Biochemist: The target is a hemerythrin-like domain-containing protein from Burkholderia.

Target sequence: MDELAQQGQDDGVARGALSAKIVPLRRREDGQRAERIAHVVDAFARLRGSVVRFIAMLDERCDADEPNSTGAPDAPRFDALLQALAFGAERAEFRRLPELQRCIERVGAAERYRDVIFAHSPPASDTELRDAATMLELLDGELVGLCVAHVLAGRAEHPLPPDAASAPCSGREHSA

Starting binder: MEKERPRIREELIKIILYARKLLKRLQRIIKSGGGDDSDHEFFILLQIAIDRLPRFVKALEELLSD

The predicted pose of the binder on its target:
């Protein structure tokens, strides 16, 4: 007879300051959990948005307007977006393609990290929610960092800097 | 994980340093007024990265303070 462990208890409201302290503490913990869930949701949405934006960025760089994209549904499925990103990176001759490919493979786990918010029997712990949000933030930052470094390296190769700034401190590695 | 903690910690620190160097470089580009190139897409990318790299660093620091 152990199914009574999840019963809510608010029968002691009339019993002084301890009850008042317990109630705010419980609402604070509920608020913290809701904030952690929102963080997972927001971090996944940002990562998905980064994927969509970088697909578009790589396509515009090729400046090829394919008429065959009409009628093709904008695939909202994350898996299809990652395939489109990988394909676009190959067509654009992404400089650090092997690193991006490994990143995309890791980003393939992003839906599993997001899905911890739906866990039941048992629900995800606060630590599991925090870890999921952390992993999603890391994946997003890695992807953004790779894409920005690619764009910066491309601009450094083409424009000739007019100043005699022979500063050796910029880490441009176009040969991985 | 206790045997590989120093190795993992060193790698995380290297990644944090790289991300901070990149952030400083992006901030320099914006501060130097690189607005003569009306490359709208490039400016948007810089703003995105300046928003995301601090989040990335914070997430790495949370791993270190395990």
């Amino acid at each position: 007879m152990d199914e009574l462990a999840q019963q809510g208890q608010d029968d002691g409201v009339a019993r002084g300051a301890l009850s008042a302290k317990i109630v705010p503490l419980r609402r604070r913990e509920d608020g913290q959990r809701a904030e952690r869930i929102a963080h997972v949701v927001d971090a996944f949405a940002r990562l998905r948005g980064s994927v969509v934006r970088f697909i578009a960025m790589l396509d515009e760089r090729c400046d090829a307007d394919e008429p065959n994209s009409t009628g093709a549904p904008d695939a909202p499925r994350f898996d299809a977006l990652l395939q489109a990103l990988a394909f676009g990176a190959e067509r654009a001759e992404f400089r650090r393609l092997p690193e991006l490919q490994r990143c995309i493979e890791r980003v393939g786990a992003a839906e599993r990290y997001r899905d911890v918010i739906f866990a039941h029997s048992p629900p995800a712990s606060d630590t599991e929610l925090r870890d999921a949000a952390t992993m999603l933030e890391l994946l997003d930052g890695e992807l953004v960092g790779l894409c920005v470094a690619h764009v910066l390296a491309g601009r450094a190769e083409h424009p000739l800097p007019p100043d005699a700034a022979s500063a050796p401190c910029s880490g441009r590695e176009h040969s991985a | 994980m206790e045997k590989e903690r120093p190795r993992i910690r060193e790698e995380l620190i290297k990644i944090i340093l790289y991300a901070r160097k990149l952030l400083k470089r992006l901030q320099r580009i914006i501060k130097s007024g690189g607005g003569d190139d009306s490359d709208h897409e490039f400016f948007i990318l810089l703003q995105i990265a300046i928003d995301r790299l601090p989040r990335f660093v914070k997430a790495l620091e949370e791993l270190l303070s395990d």

Structural biologist: All structures and binding effects here are computed, and would need experiments to confirm them.

Biochemist: What does Ala49Asp do to the binder?

Structural biologist: Ala49, in the binder's second helix, rests against the target's Val148. The mutation is predicted to weaken binding greatly, and the complex has no reliable model. Burying a carboxylate against valine probably costs hydration without supplying a polar partner.

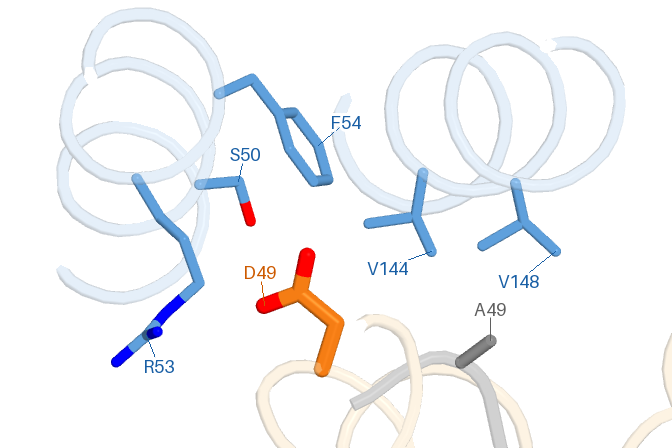
Ala49Asp overlaid on the earlier pose near target Phe54, Val144 and Val148, with the old side chain gray, the new one orange and target residues blue. In every panel, a dashed line is a polar contact in that particular model; the text goes by what most predictions agree on, which may be fewer bonds.

Biochemist: And Tyr18Arg + Phe56Tyr?

Structural biologist: Tyr18, in the first helix, has no persistent target contact, while Phe56, in the second, lies on the target's Leu138 and Gly141. This variant is predicted to bind better and becomes the current lead. Tyr56 keeps both partners and reaches Glu142, while Arg18 stays unengaged. Binder Ala49 loses target Val148, and binder Leu63 loses Thr134. A hydroxyl may suit the patch's polar edge, but neither mutation can be credited alone.

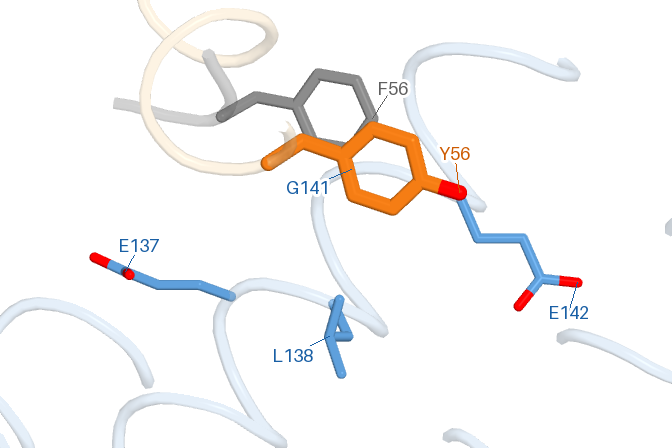
Phe56Tyr beside target Leu138, Gly141 and Glu142.

Biochemist: What happens with Ile48Ala?

Structural biologist: Ile48, in the second helix, leans on the target's Arg53. Shortening it is predicted to be severely damaging, and the binder's placement becomes uncertain. Arginine has a hydrocarbon stretch beneath its charged tip, which isoleucine can cover and alanine probably cannot.

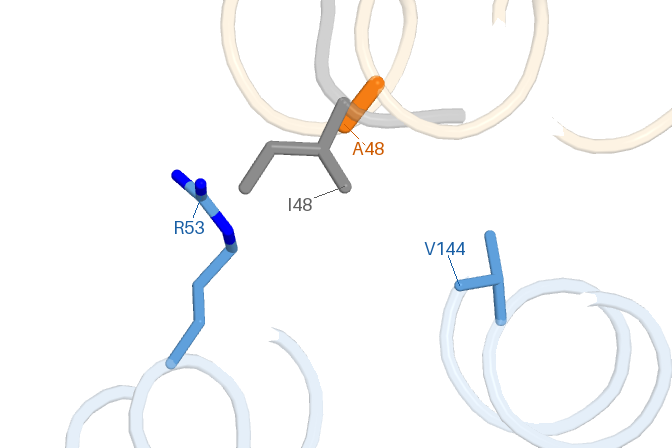
Ile48Ala with target Arg53 and Val144.

Biochemist: How about Ala59Leu?

Structural biologist: Ala59, further along that helix, touches the target's Thr134 and Leu138. The mutation is predicted to be neutral, so alanine stays. Leucine adds target Glu137, and binder Arg18 pairs with Glu99 while approaching Arg96. However, binder Arg52 and Arg55 lose contact with Val144 and Arg46, respectively. Gains and losses may cancel.

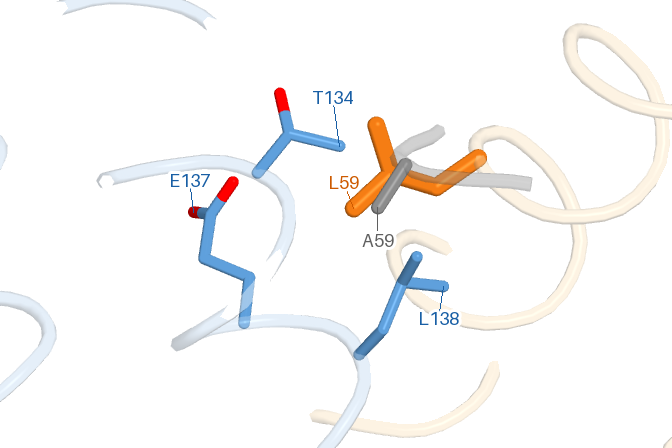
Ala59Leu beside target Thr134, Glu137 and Leu138.

Biochemist: Leu45Ile only rearranges a side chain. Does that matter?

Structural biologist: Leu45, in the second helix, sits among the target's Phe54, Met57, Val148 and Val151. Isoleucine is predicted to strengthen binding, and this variant becomes the current lead. It retains those partners and adds Arg53. Binder Leu26 also reaches target Leu152, Ala49 regains Val148, and binder Arg52 is no longer close to the like-charged Arg46. Branching nearer the backbone seems to fit this hydrophobic patch better.

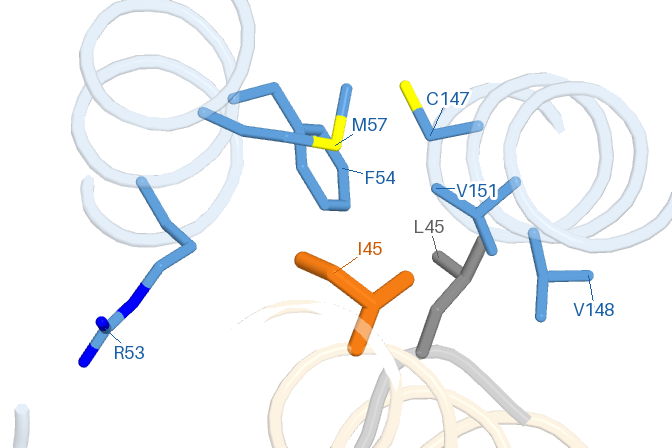
Leu45Ile among target Arg53, Phe54, Met57, Val148 and Val151.

Biochemist: What does Ser32Glu do?

Structural biologist: Ser32, late in the first helix, has no lasting contact with the target. Predicted binding is essentially unchanged, and serine is retained. Glutamate finds no partner either, so its charge probably just faces water.

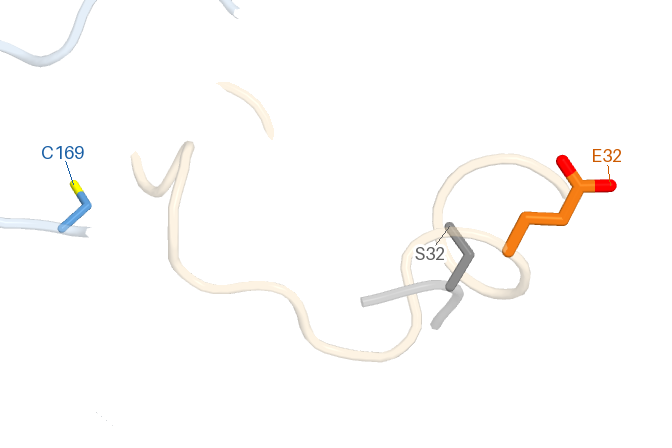
Ser32Glu with target Cys169.

Biochemist: And Glu41Asp?

Structural biologist: Glu41, early in the second helix, touches the target's Met57 and lies near the similarly negative Glu60. The mutation is predicted to be tolerated, without a gain, and is not kept. Aspartate loses Met57 but remains near Glu60. That suggests the methionine contact matters little, while any repulsion persists.

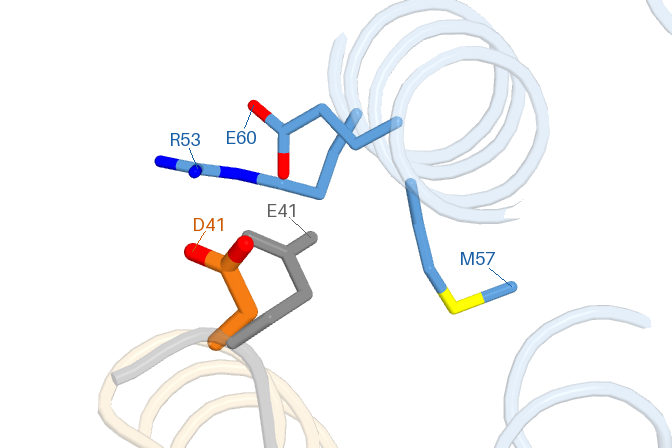
Glu41Asp near target Met57 and Glu60.

Biochemist: What about Ile29Tyr?

Structural biologist: Ile29, in the first helix, just grazes the target's Leu152. This variant is predicted to bind far worse. Tyrosine brushes Arg155 instead, and although binder Leu22 gains target Gly145, Ile45 loses Val151 and Arg52 approaches Arg46 again. The ring may disturb how the helices sit, though these modest changes don't fully explain so large an effect.

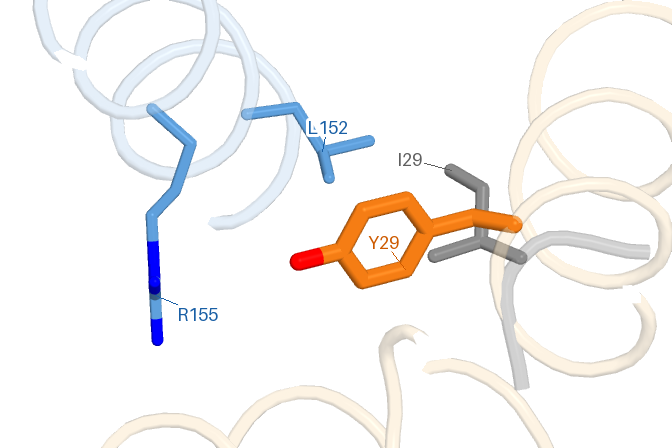
Ile29Tyr beside target Leu152 and Arg155.

Biochemist: How does Arg25Tyr fare, a turn earlier?

Structural biologist: Arg25 also makes only glancing contact with the target's Leu152. Tyrosine here is predicted to be neutral, leaving the current lead in place. The binder shifts, and Tyr25 meets target Leu152, Pro159 and Pro161, with hydrogen bonds to the backbone of His158 and Pro159. Other first-helix residues gain contacts nearby. That stretch of target may be flexible and costly to hold still, which could explain why the extra contacts bring no predicted benefit.

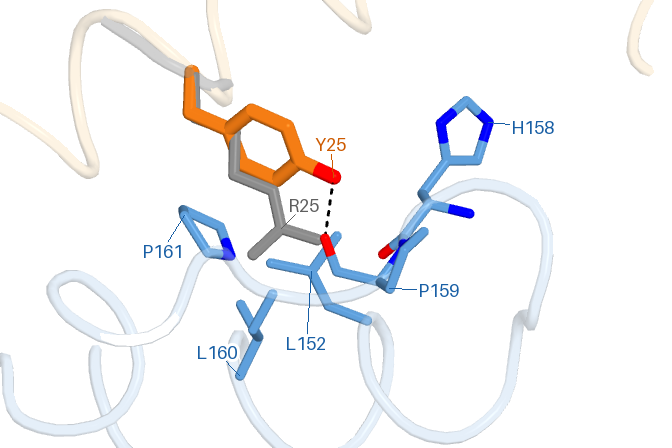
Arg25Tyr near target Leu152, His158, Pro159 and Pro161, with the old binder overlaid on the new pose.

Biochemist: What comes of Leu22Ile?

Structural biologist: Leu22, in the first helix, lightly touches the target's Val148 and Leu152. The swap is predicted to be strongly deleterious. Ile22 holds no consistent target contact, and binder Leu26 loses Leu152. Leucine's shape may support the neighboring packing, though that is a tentative explanation. The exchange favored at position 45 does not transfer here.

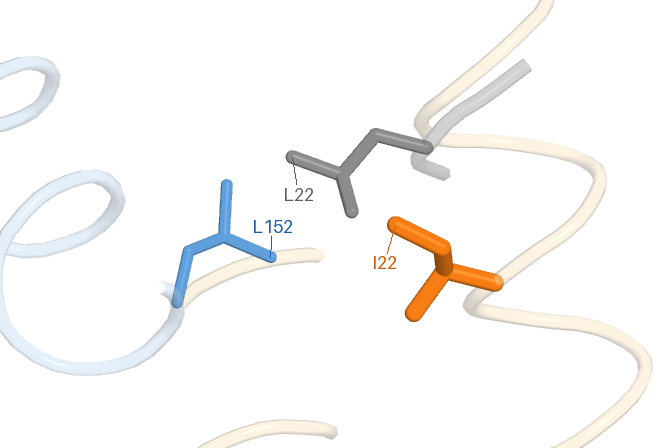
Leu22Ile near target Leu152, with the old binder superimposed on the new pose.

Biochemist: And Asp39Asn + Ala49Asp?

Structural biologist: Asp39, in the loop between the binder's helices, forms a salt bridge with the target's Arg155, and Ala49 contacts Val148. Together the mutations are predicted to weaken binding sharply, leaving no trustworthy arrangement of the complex. Asparagine lacks the charge for that bridge, but Ala49Asp alone was already very damaging in the predictions, so the cost of Asp39Asn is unknown.

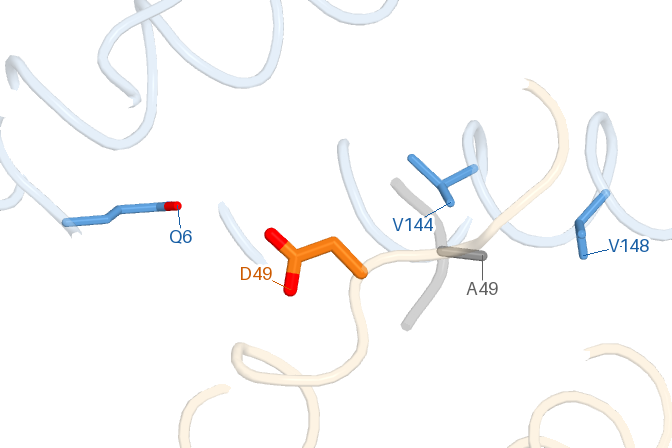
Ala49Asp near target Val144 and Val148, overlaid on the earlier pose.

Biochemist: What does Arg52Trp do?

Structural biologist: Arg52, in the second helix, lies against the target's Arg46 and Val144, hydrogen-bonds to Ser50 and forms a salt bridge with Asp140. With tryptophan, the binder is predicted to bind much worse, and its position cannot be assigned with confidence. A rigid, uncharged ring probably cannot replace arginine's combination of reach, hydrogen bonding and charge.

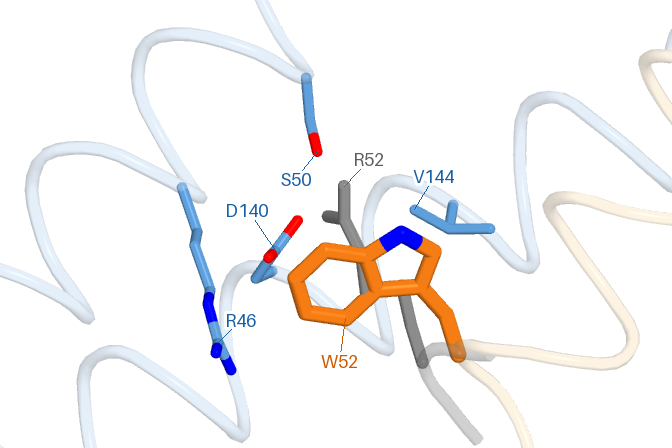
Arg52Trp among target Arg46, Ser50, Asp140 and Val144.

Biochemist: How about Glu62Ser?

Structural biologist: Glu62, near the binder's C-terminus, skims the target's Arg130 and Thr134. The mutation is predicted to be tolerated but offers no advantage, so glutamate stays. Serine keeps only a faint contact with Thr134. The acid apparently contributes little at this edge.

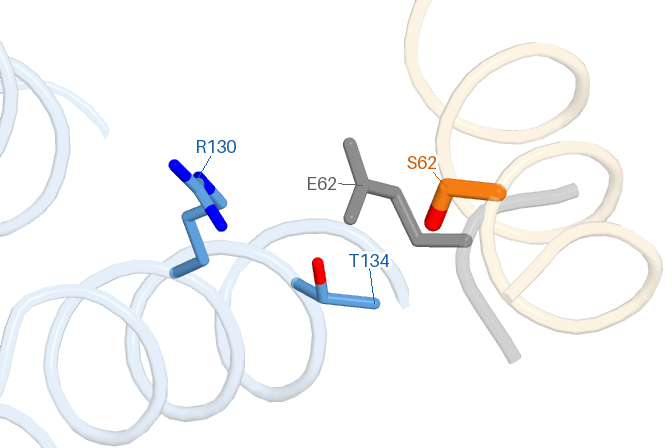
Glu62Ser near target Arg130 and Thr134.

Biochemist: What happens with Ile29Tyr + Ile48Ala?

Structural biologist: In the current lead, Ile29 brushes the target's Leu152 and Ile48 rests on Arg53. The pair is predicted to be highly damaging, and no dependable binding mode emerges. Each was unfavorable alone, and added bulk on one helix evidently does not compensate for lost bulk on the other.

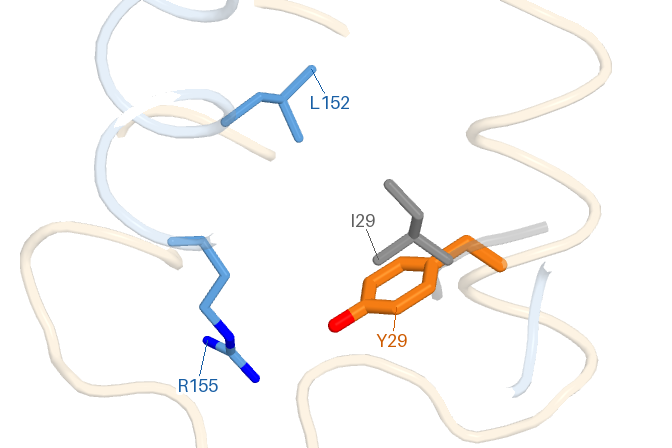
Ile29Tyr near target Leu152 and Arg155, placed on the earlier pose.

Biochemist: And Glu41Lys + Ala49Asp?

Structural biologist: Glu41 touches the target's Met57 near Glu60, while Ala49 sits against Val148. A large loss of binding is predicted, with the docking left unresolved. Lysine could in principle attract Glu60, but the aspartate at 49 probably masks any such effect. The charge reversal cannot be judged from this variant.

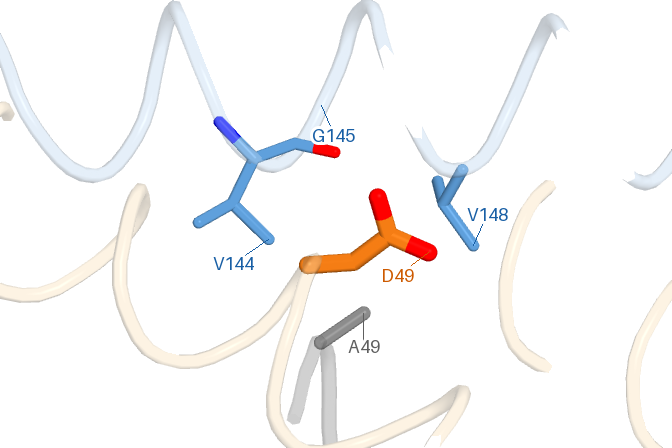
Ala49Asp near target Val144, Gly145 and Val148, superimposed on the earlier pose.

Biochemist: What about Leu26Met?

Structural biologist: Leu26, in the first helix, contacts the target's Val148 and Leu152. Methionine is predicted to weaken binding. It keeps Val148 but loses Leu152, and binder Ile45 loses target Arg53. Binder Glu41 is no longer near Glu60, which apparently does not make up for this. Branched leucine probably spans the two hydrophobic partners better than a flexible, unbranched chain.

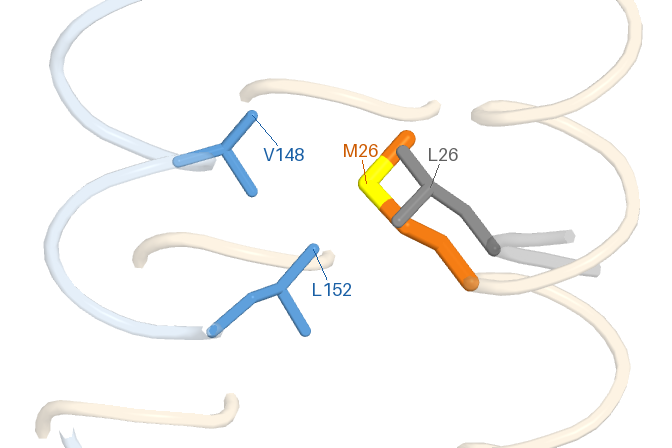
Leu26Met beside target Val148 and Leu152.

Biochemist: What does Tyr56Asp do?

Structural biologist: Tyr56 covers the target's Leu138 and Gly141. Aspartate is predicted to be severely deleterious, and the complex cannot be modelled reliably. Both phenylalanine and tyrosine are accommodated here, so a flat ring over the small glycine seems important. Aspartate removes that surface and may be repelled by the target's nearby Glu137, Asp140 and Glu142.

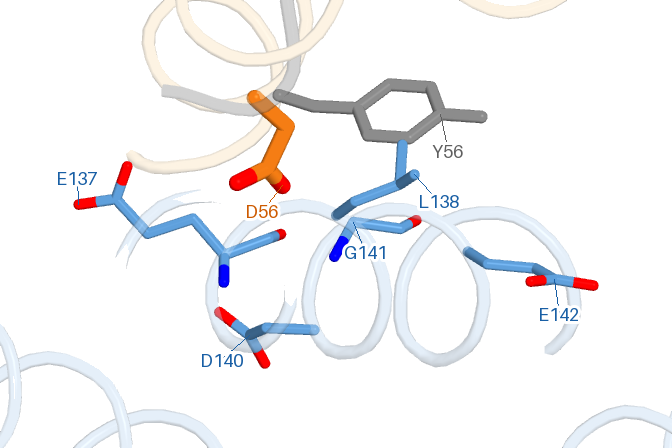
Tyr56Asp near target Glu137, Leu138, Asp140, Gly141 and Glu142.

Biochemist: Which design comes out best overall?

Structural biologist: The one carrying Tyr18Arg + Leu45Ile + Phe56Tyr. It is predicted to bind better than the starting binder, with a confidently modelled interface.

Final binder: MEKERPRIREELIKIILRARKLLKRLQRIIKSGGGDDSDHEFFIILQIAIDRLPRYVKALEELLSD

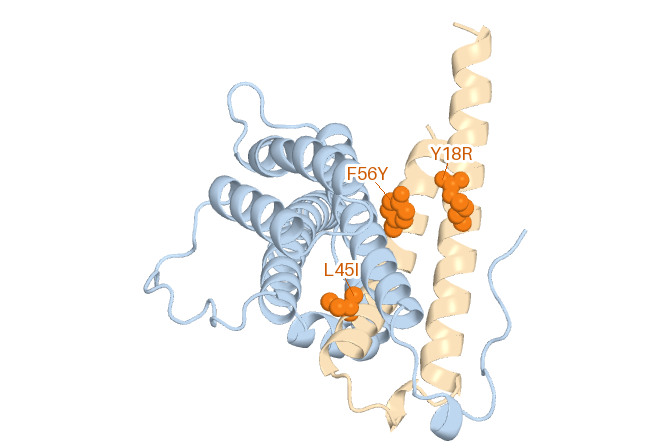
The whole final complex, with the target pale blue, the binder pale orange and side chains that differ from the start as orange spheres.

Biochemist: So what does this target want from a binder?

Structural biologist: The predictions favor a closely fitted, largely hydrophobic face on the binder's second helix. That means isoleucine at 45 against the target's Phe54, Met57, Val148 and Val151, a substantial nonpolar side chain at 48 along Arg53, alanine rather than aspartate at 49, and an aromatic ring at 56 over Leu138 and Gly141. Arginine at 52 supplies a polar anchor to Ser50 and Asp140. On the first helix, they favor Leu22, Leu26 and Ile29 around the target's Val148 and Leu152.

The model also places binder Asp37, Asp39 and Phe42 against target Arg155, and binder Leu60 and Leu63 against Leu138, though no variant isolates their contributions. Positions 25, 32, 41, 59 and 62 accept the single mutations tried, without predicted gain.

The predictions argue against acids at 49 or 56, trimming Ile48, and replacing Ile29 or Arg52 with a bulky ring. Even conservative swaps at 22 and 26 are unfavorable, so side-chain shape appears to matter as much as hydrophobicity.